Side-chain changes in a nanobody modelled against a pyrophosphokinase

The target is 2-amino-4-hydroxy-6-hydroxymethyldihydropteridine pyrophosphokinase from an unclassified Candidatus Omnitrophota bacterium.

Target sequence: MPVCYLGIGSNLGKREKNIKEAIKRINALEETKVIAASGLIETEPIGGPAGQPLFLNGALKIKTKLNAAELLKRLKKIEQELGRVKAARFAARVIDLDILFYGNKIIKRKNLKVPHPRVFMREFVLRPLSELL

Starting nanobody (VHH), numbered sequentially along the chain: QVQLVESGGGLVQAGGSLRLSCAASGYDISYAFVGWFRQAPGKEREGVAAMLAAGGYTLYADSVKGRFTISRDKGKNTVYLQMDSLKPEDTATYYCAAIFFYSKDSAELQWGQGTQVTVSS

Predicted starting complex, target first:
């Protein structure tokens, strides 16, 4: 079971509750176990009007037998399920989930890039991740 | 024991150029995910450029696109940041960071100690 690192964030609703619920659902995935979660840091949204909610960002360490493409599919389903509970809106996601690393693999597909390109562009990704490395 | 050592900082006039180096020891940096960050006084550390190992992607912050170039020298186990057309707002301490993967279960994040870049008007 490769060790994978995920990014997790929320900027809508009860952000900590959303993150905890997402972790619970990830841990319930077939052949998957959440090993550790980082602390959360609060960051400003990139762009947009004043008064937008701040993000809570963190990282997860998991083990899984799911391959990277299937893992991504399951993470996107979790995002939609948590966001779709309040689906009257066109706006921001309740939860964001990204694959940062999938073991030591390098994957370059149109919709799946691992290591995630933004890891070294955004300190709010790298700092929580560093707690788990 | 992996270590990263930055060098090449200094004082330069606006419009000038510098090349920063990040020399790695204890690991072949070709197999690492490497990035440059900078931090100006009173500001948060921000990403500048990143390079995925071995034929991977390069990424740049919008503020430096077209002026900065990240590259590597395989033989010297070193990653470079070429900084051209420097501006006073580029003044910062620049840090190299790398994530090394030893196995499917083992990775390590290392930072250099930083090198100062000062761009005078």
């Amino acid at each position: 079971m490769p060790v994978c690192y995920l990014g997790i964030g929320s900027n809508l609703g009860k952000r900590e509750k959303n993150i905890k619920e997402a972790i619970k659902r990830i841990n319930a995935l077939e052949e998957t176990k959440v090993i550790a979660a980082s602390g959360l840091i609060e960051t400003e949204p990139i762009g947009g009007p004043a008064g937008q909610p701040l993000f809570l960002n963190g990282a997860l360490k998991i083990k899984t037998k799911l391959n990277a493409a299937e893992l991504l599919k399951r993470l996107k389903k979790i995002e939609q399920e948590l966001g779709r509970v309040k689906a009257a809106r066109f706006a921001a996601r309740v939860i964001d989930l990204d694959i940062l690393f999938y073991g030591n693999k390098i994957i370059k597909r149109k919709n799946l890039k691992v290591p995630h390109p933004r890891v070294f562009m955004r300190e709010f990704v790298l700092r929580p991740l560093s707690e788990l490395l | 024991q992996v270590q990263l050592v930055e060098s090449g900082g200094g004082l330069v006039q606006a419009g000038g150029s510098l090349r920063l180096s990040c020399a790695a020891s204890g690991y072949d940096i070709s197999y690492a995910f490497v990035g440059w960050f900078r931090q100006a006084p009173g500001k948060e550390r921000e990403g500048v450029a990143a390079m995925l190992a071995a034929g991977g992607y390069t990424l740049y912050a919008d503020s430096v696109k077209g002026r900065f170039t990240i590259s590597r020298d395989k033989g010297k186990n070193t990653v470079y940041l070429q900084m051209d057309s420097l501006k006073p707002e580029d003044t910062a301490t620049y840090y190299c960071a790398a994530i090394f993967f030893y196995s499917k279960d083992s990775a390590e994040l290392q930072w250099g100690q930083g090198t100062q870049v000062t761009v005078s008007s």

All structures and effects on binding described here are computational predictions, not measurements.

The first candidate, F33I+A97S, scores below the starting design, which remains the baseline. In CDR1, Ile33 keeps the contacts that Phe33 makes with the target's Phe101 and Pro115 and also reaches Phe120. In CDR3, Ser97 rests against that same Phe120, which Ala97 only grazes. A polar hydroxyl may be poorly suited to this hydrophobic spot, but the added contacts do not account for the decline, and either mutation could be responsible.

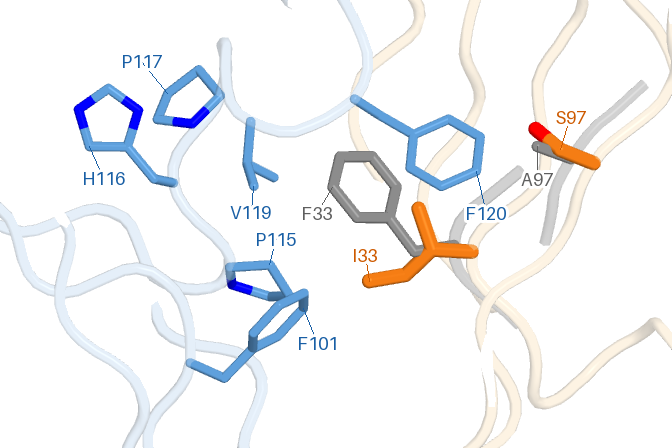
F33I+A97S near the target's Phe101, Pro115 and Phe120, with old side chains in gray, new ones in orange and target residues in blue. Here and below, any dashes link polar atoms that lie close in one sampled model; only those that persist from model to model count as bonds in the text.

A50M+D105L is predicted to diminish binding. In the baseline, the small Ala50 of CDR2 sits against the target's Phe120, and Asp105 of CDR3 lies on Val3. The candidate has no reliable binding pose, so its contacts cannot be read. The longer methionine may crowd Phe120, although its effect cannot be separated from that of Leu105.

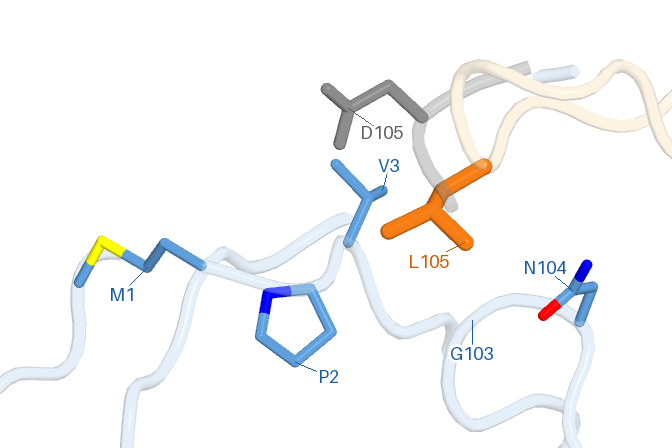
D105L beside the target's Met1, Pro2 and Val3.

With G55F, predicted affinity is essentially unchanged. Gly55 in CDR2 only brushes the target's Lys108, whereas the phenylalanine ring spreads over Ile106, Ile107 and Lys108. There is evidently room for a large side chain, but covering this extra surface brings no clear benefit, and the glycine is retained.

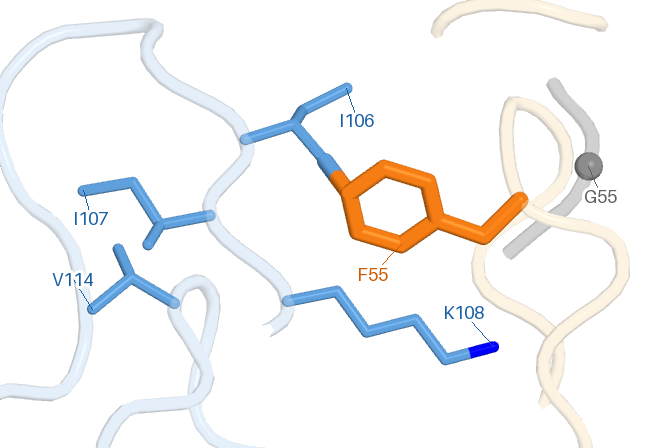
G55F with the target's Ile106, Ile107 and Lys108.

The CDR3 pair I99L+F101N scores far below the baseline. The binder's Ile99 normally lies against the target's Phe101 and Phe120, while the binder's own Phe101 meets the target's Phe101 and Asn104. No dependable pose emerges after the change. One mutation moves a branch point and the other replaces a hydrophobic ring with a polar amide, so either could disturb the packing around the target's aromatic residues.

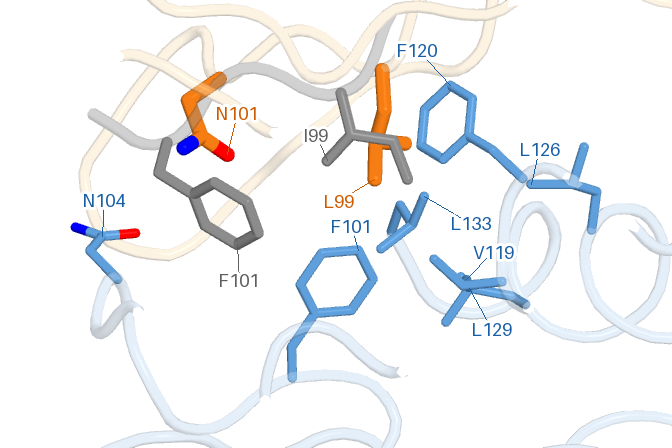
I99L+F101N near the target's Phe101, Asn104 and Phe120.

Predicted affinity decreases with F33I+Y57T, and the complex cannot be modelled with confidence. The mutations replace the rings that contact the target's Phe101 and Pro115 (from position 33) and Lys108 (from position 57 in CDR2) with shorter, β-branched side chains. Isoleucine at 33 has now appeared in two lower-scoring candidates, which casts suspicion on it, though it is accompanied by another mutation each time.

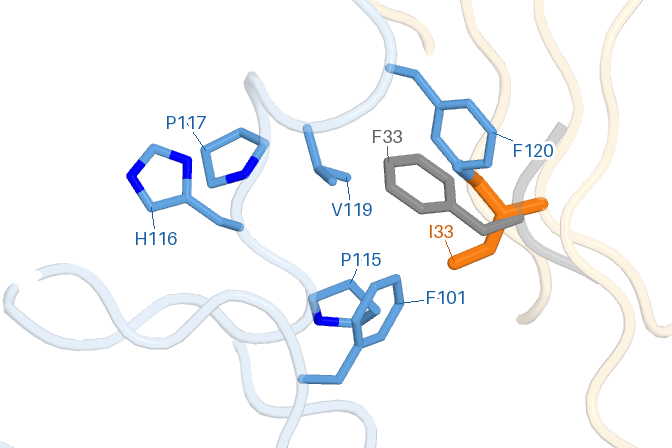
F33I with the target's Phe101, Pro115 and Phe120.

G35R, in CDR1, is predicted to diminish binding sharply. Gly35 lies just within reach of the target's Phe120, and the arginine variant finds no convincing pose. A long, charged side chain probably has neither space nor adequate solvation so close to that ring.

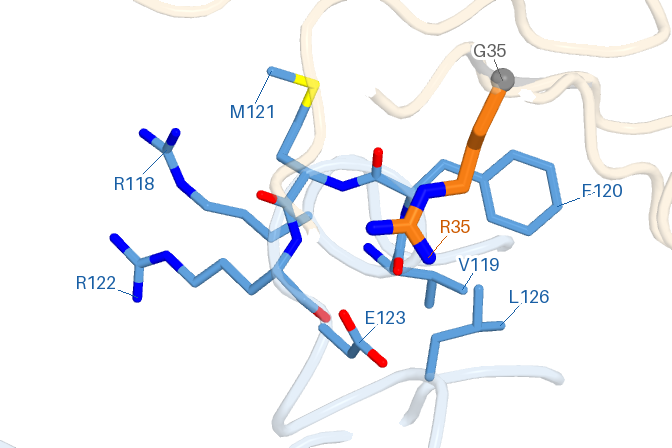
G35R laid onto the baseline pose, near the target's Val119, Phe120 and Met121.

A54I+Y57D, both in CDR2, scores about level with the baseline and is not carried forward. Position 54 makes no consistent contact with the target as either alanine or isoleucine. Asp57 stays against the target's Lys108, as Tyr57 does, and adds a salt bridge to it. The charge pairing may merely offset the loss of the ring, since exposed salt bridges often gain little over contact with water.

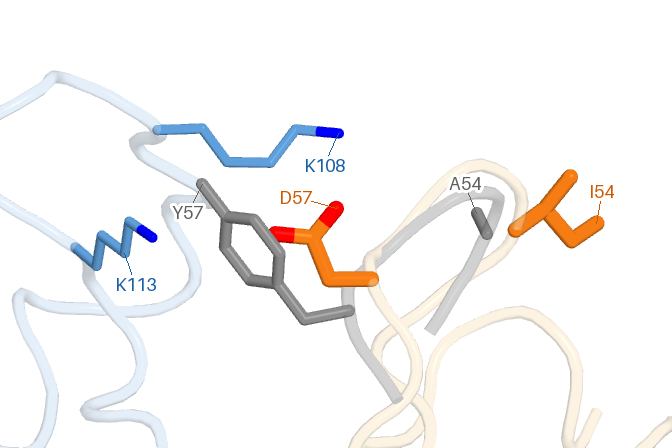
Y57D+A54I with the target's Lys108 and Lys113.

K104E is predicted to boost binding and becomes the baseline. Lys104 in CDR3 makes only glancing contact with the target's Val3, Gly103 and Asn104, and Glu104 does much the same while also brushing Pro2. Because the mutation is made alone, the gain belongs to it, but such light contacts do not explain it. The reversed charge may suit the surroundings of the target's N-terminus or favor a better CDR3 conformation.

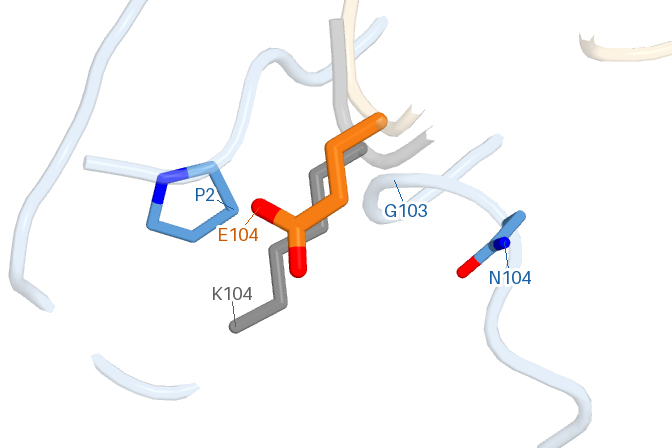
K104E beside the target's Pro2, Gly103 and Asn104.

Predicted affinity increases again with F33L+F101L, and both leucines are carried forward. In the baseline, Phe33 contacts the target's Phe101, Pro115 and Phe120, while Leu33 settles on the helical residues Val119 and Phe120. The binder's Leu101 preserves the contacts with the target's Phe101 and Asn104.

The interface also adjusts elsewhere. The binder's Gly55 backbone gains a hydrogen bond to Lys108, Leu59 meets Met121, and Ala97 closes on Phe120. In exchange, the binder's Arg45 stops packing against Glu123, and Gly47 loses a backbone hydrogen bond with Met121. Trimming two rings while keeping their hydrophobic character may let the nanobody seat itself better, although neither mutation can be credited alone.

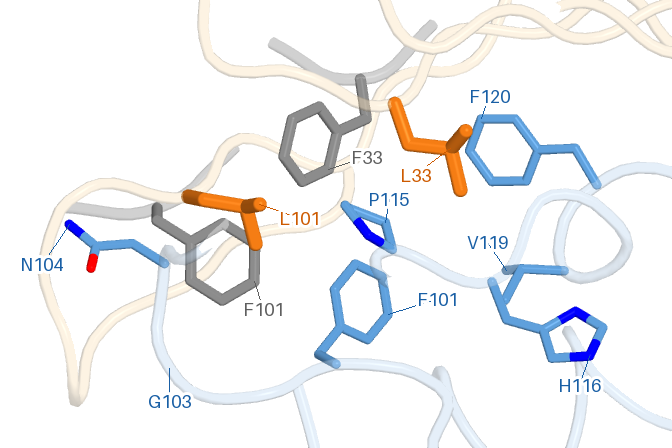
F33L+F101L among the target's Phe101, Asn104, Val119 and Phe120.

A50F scores far below the new baseline. Ala50 lightly touches the target's Pro117, Phe120 and Met121, and Phe50 presses directly on the latter two. At the same time, the binder's Ala97 loses Phe120 and Ile99 loses Leu133. The ring appears to act as a wedge, making contacts of its own while displacing those of CDR3, which agrees with the crowding suspected for methionine here.

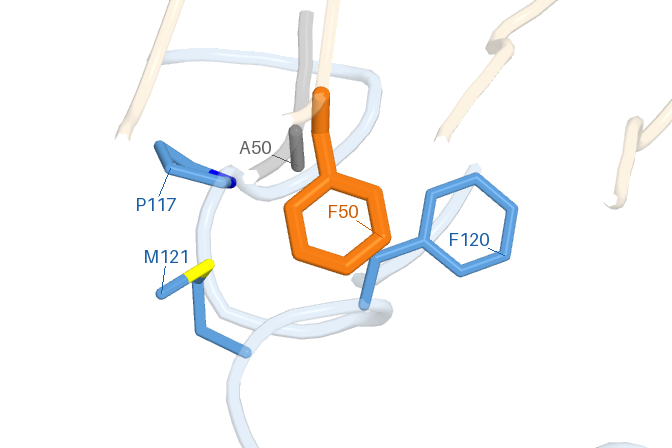
A50F against the target's Pro117, Phe120 and Met121.

When G35R is tested on this baseline, predicted affinity again decreases steeply. Gly35 is still at the margin of the target's Phe120, and arginine again leaves the complex without a credible pose. The intervening mutations do not seem to have opened any room for it.

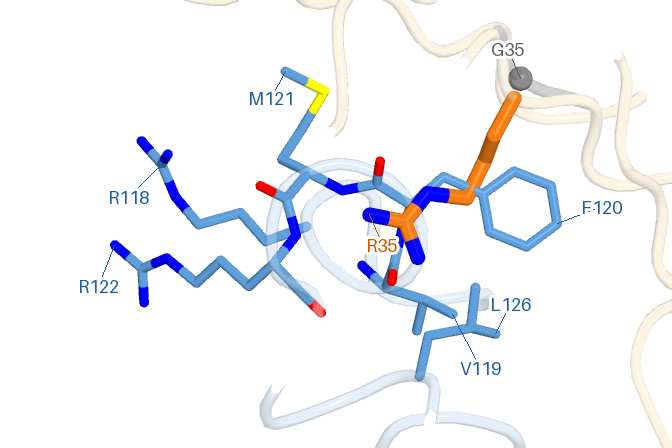
G35R superimposed on the baseline pose, beside the target's Phe120, Met121 and Leu126.

I99Y is predicted to diminish binding severely. The binder's Ile99 fits among the target's Phe101, Phe120 and Leu133, and no trustworthy pose is obtained with tyrosine. Its rigid ring is probably too large for this hydrophobic recess, where its hydroxyl might also lack a partner.

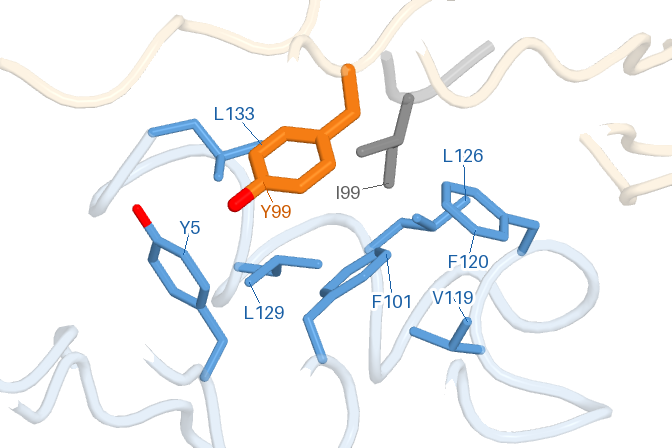
I99Y near the target's Phe101, Phe120 and Leu133.

I99M scores below the baseline, by a smaller margin than tyrosine. Met99 reaches the same target residues as isoleucine, but the binder's Leu33 loses Val119 and Leu109 loses Ser130. Hydrophobicity alone thus seems insufficient: the compact, branched isoleucine may support the surrounding packing better than a long, flexible chain.

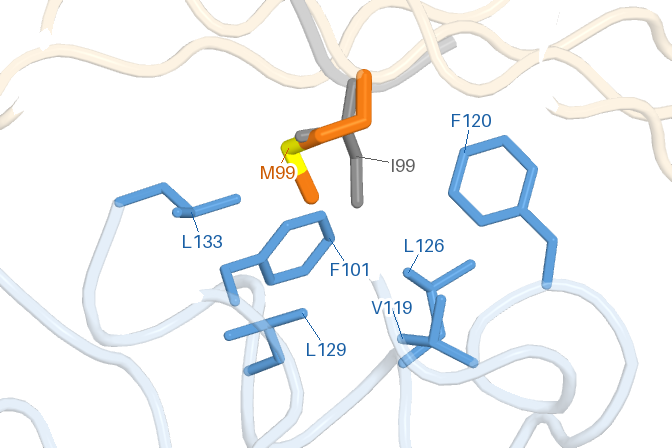
I99M among the target's Phe101, Phe120 and Leu133.

With F100Q+E104A in CDR3, predicted affinity decreases greatly and the pose becomes uncertain. Phe100 has no persistent contact with the target, whereas Glu104 in this baseline rests on Pro2 and forms a backbone-to-backbone hydrogen bond with Val3. Alanine could in principle keep that bond, but it gives up the charge and most of the side chain. Phe100 may also help shape the loop from within, so the cause remains unassigned.

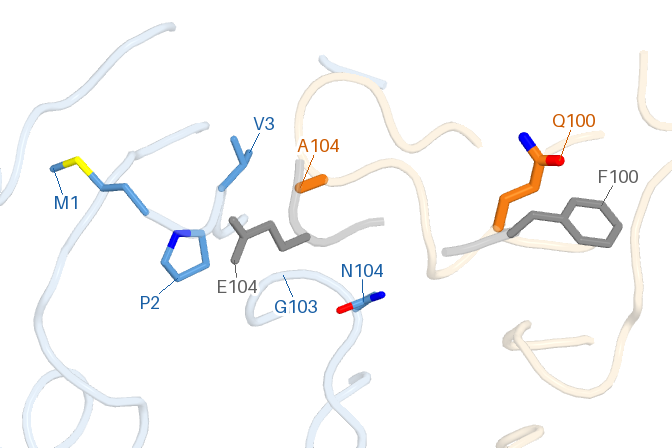
E104A+F100Q laid onto the baseline pose, near the target's Pro2, Val3 and Gly103.

G35V+L52M is predicted to diminish binding. In CDR2, Met52 keeps the contacts of Leu52 with the target's Ile106 and Pro115. Val35 fills space against Phe120 and Met121, where glycine makes almost no contact. Around it, the framework residue Phe37 shifts from the target's Phe120 to Met121, Arg122 and Glu123, while the binder's Leu33 loses Val119 and Ala97 loses Phe120. This suggests that even a modest side chain at 35 displaces the target's helix from its seat, though Met52 may contribute.

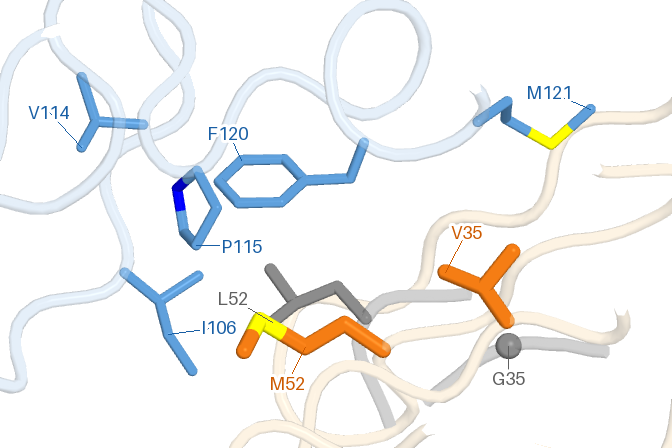
L52M+G35V with the target's Ile106, Pro115, Phe120 and Met121.

The CDR3 pair D105I+A107L scores above the baseline and replaces it. Ala107 scarcely reaches the target's Leu133, but Leu107 packs against Tyr5, Phe101 and Leu133. Ile105 only skims Met1 and Val3, making less contact with Val3 than aspartate does. The binder's Leu101 extends to Ile106 and Pro115, while Ile99 gives up Leu133 and Leu109 gives up Ser130. Filling the hydrophobic patch at Tyr5 is the most plausible source of the gain, but removing the charge at 105 could also help.

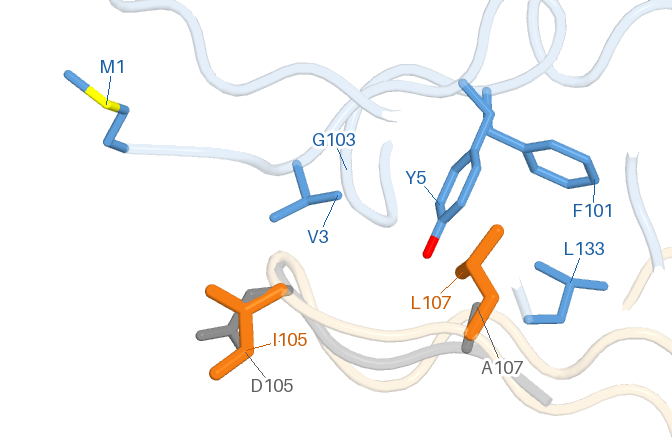
A107L+D105I near the target's Val3, Tyr5, Phe101 and Leu133.

Y31F leaves predicted affinity about where it is, so the baseline keeps its tyrosine. Tyr31 in CDR1 leans on the target's Ile106, whereas Phe31, lacking the hydroxyl, holds no stable contact. This peripheral interaction appears to contribute little.

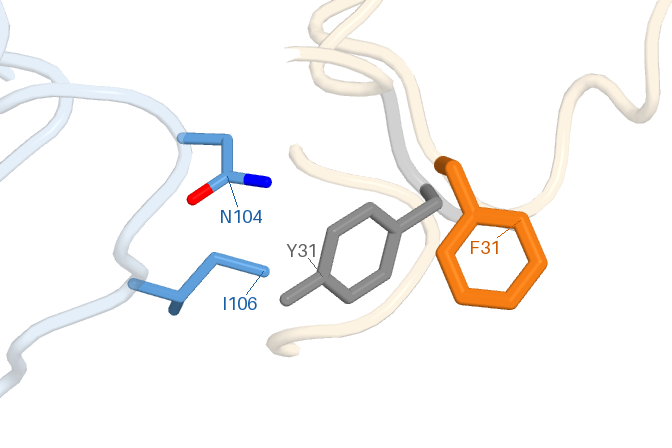
Y31F beside the target's Asn104 and Ile106.

Y57A+E104D scores below the baseline. Tyr57 now hydrogen-bonds to the backbone of the target's Pro115 and lies against Pro117, and alanine loses both interactions. Asp104 retains the negative charge and the backbone hydrogen bond with the target's Val3, and adds contact with Gly103. The loss at 57 is the likelier cause, although the shorter acid is not tested alone.

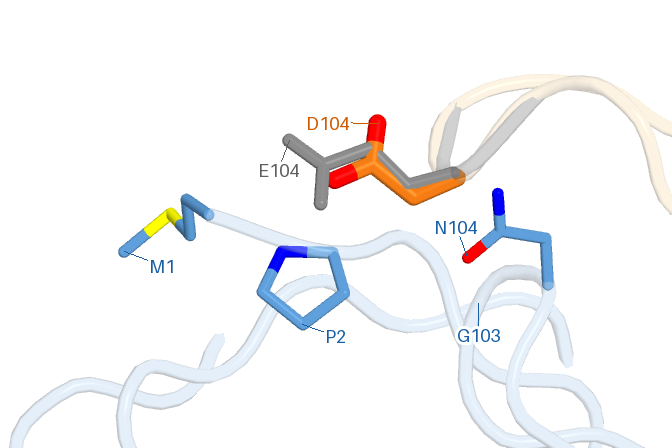
E104D near the target's Met1, Pro2 and Gly103.

The best design overall carries F33L+F101L+K104E+D105I+A107L. It scores far above the starting nanobody, and its interface is modelled with confidence.

Final sequence: QVQLVESGGGLVQAGGSLRLSCAASGYDISYALVGWFRQAPGKEREGVAAMLAAGGYTLYADSVKGRFTISRDKGKNTVYLQMDSLKPEDTATYYCAAIFLYSEISLELQWGQGTQVTVSS

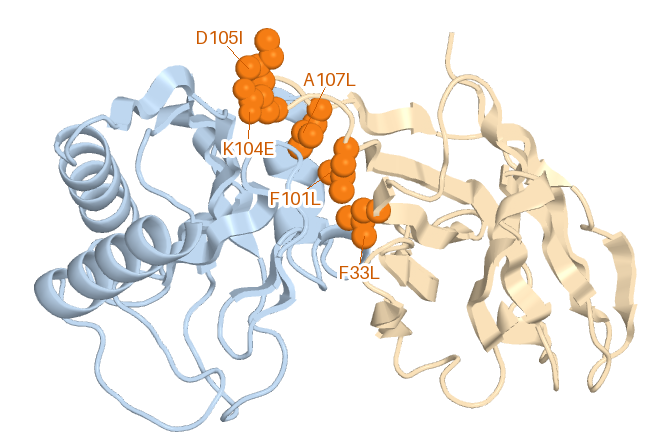
The whole final complex, with the target in pale blue, the binder in pale orange and the side chains that differ from the start as orange spheres.

The predictions favor a binder that fits closely around the target's hydrophobic surface at Phe101 and Phe120. The binder's Leu33, Phe37, Ala50, Ala97, Ile99 and Leu109 surround Phe120, while Ile99, Leu101 and Leu107 cover the target's Phe101. Leu107 also reaches Tyr5 and Leu133, and the framework residues Phe37 and Trp111 contact Leu126. Medium-sized aliphatic side chains suit this surface, with isoleucine preferred at 99 and leucine at 33, 101 and 107, although the leucines are supported only by paired mutations. Positions 35 and 50 are best left as glycine and alanine.

Around this core, the favored design places Leu52, Tyr57 and Leu59 along the target's loop from Pro115 to Arg118. Its polar links run from the Tyr57 side chain to the target's Pro115 backbone, from the Gly55 backbone to Lys108, from Arg45 to Glu123 as a salt bridge, and from the Glu104 backbone to Val3. Glutamate is preferred to lysine at 104, while the changes examined at 31, 54 and 55 appear to matter little. The predictions argue against added bulk at 35 or 50, against tyrosine or methionine at 99 and, less certainly, against polar residues in the hydrophobic core or cutting 57 back to alanine. An added contact is worth little on this target if it pushes neighboring side chains off Phe120.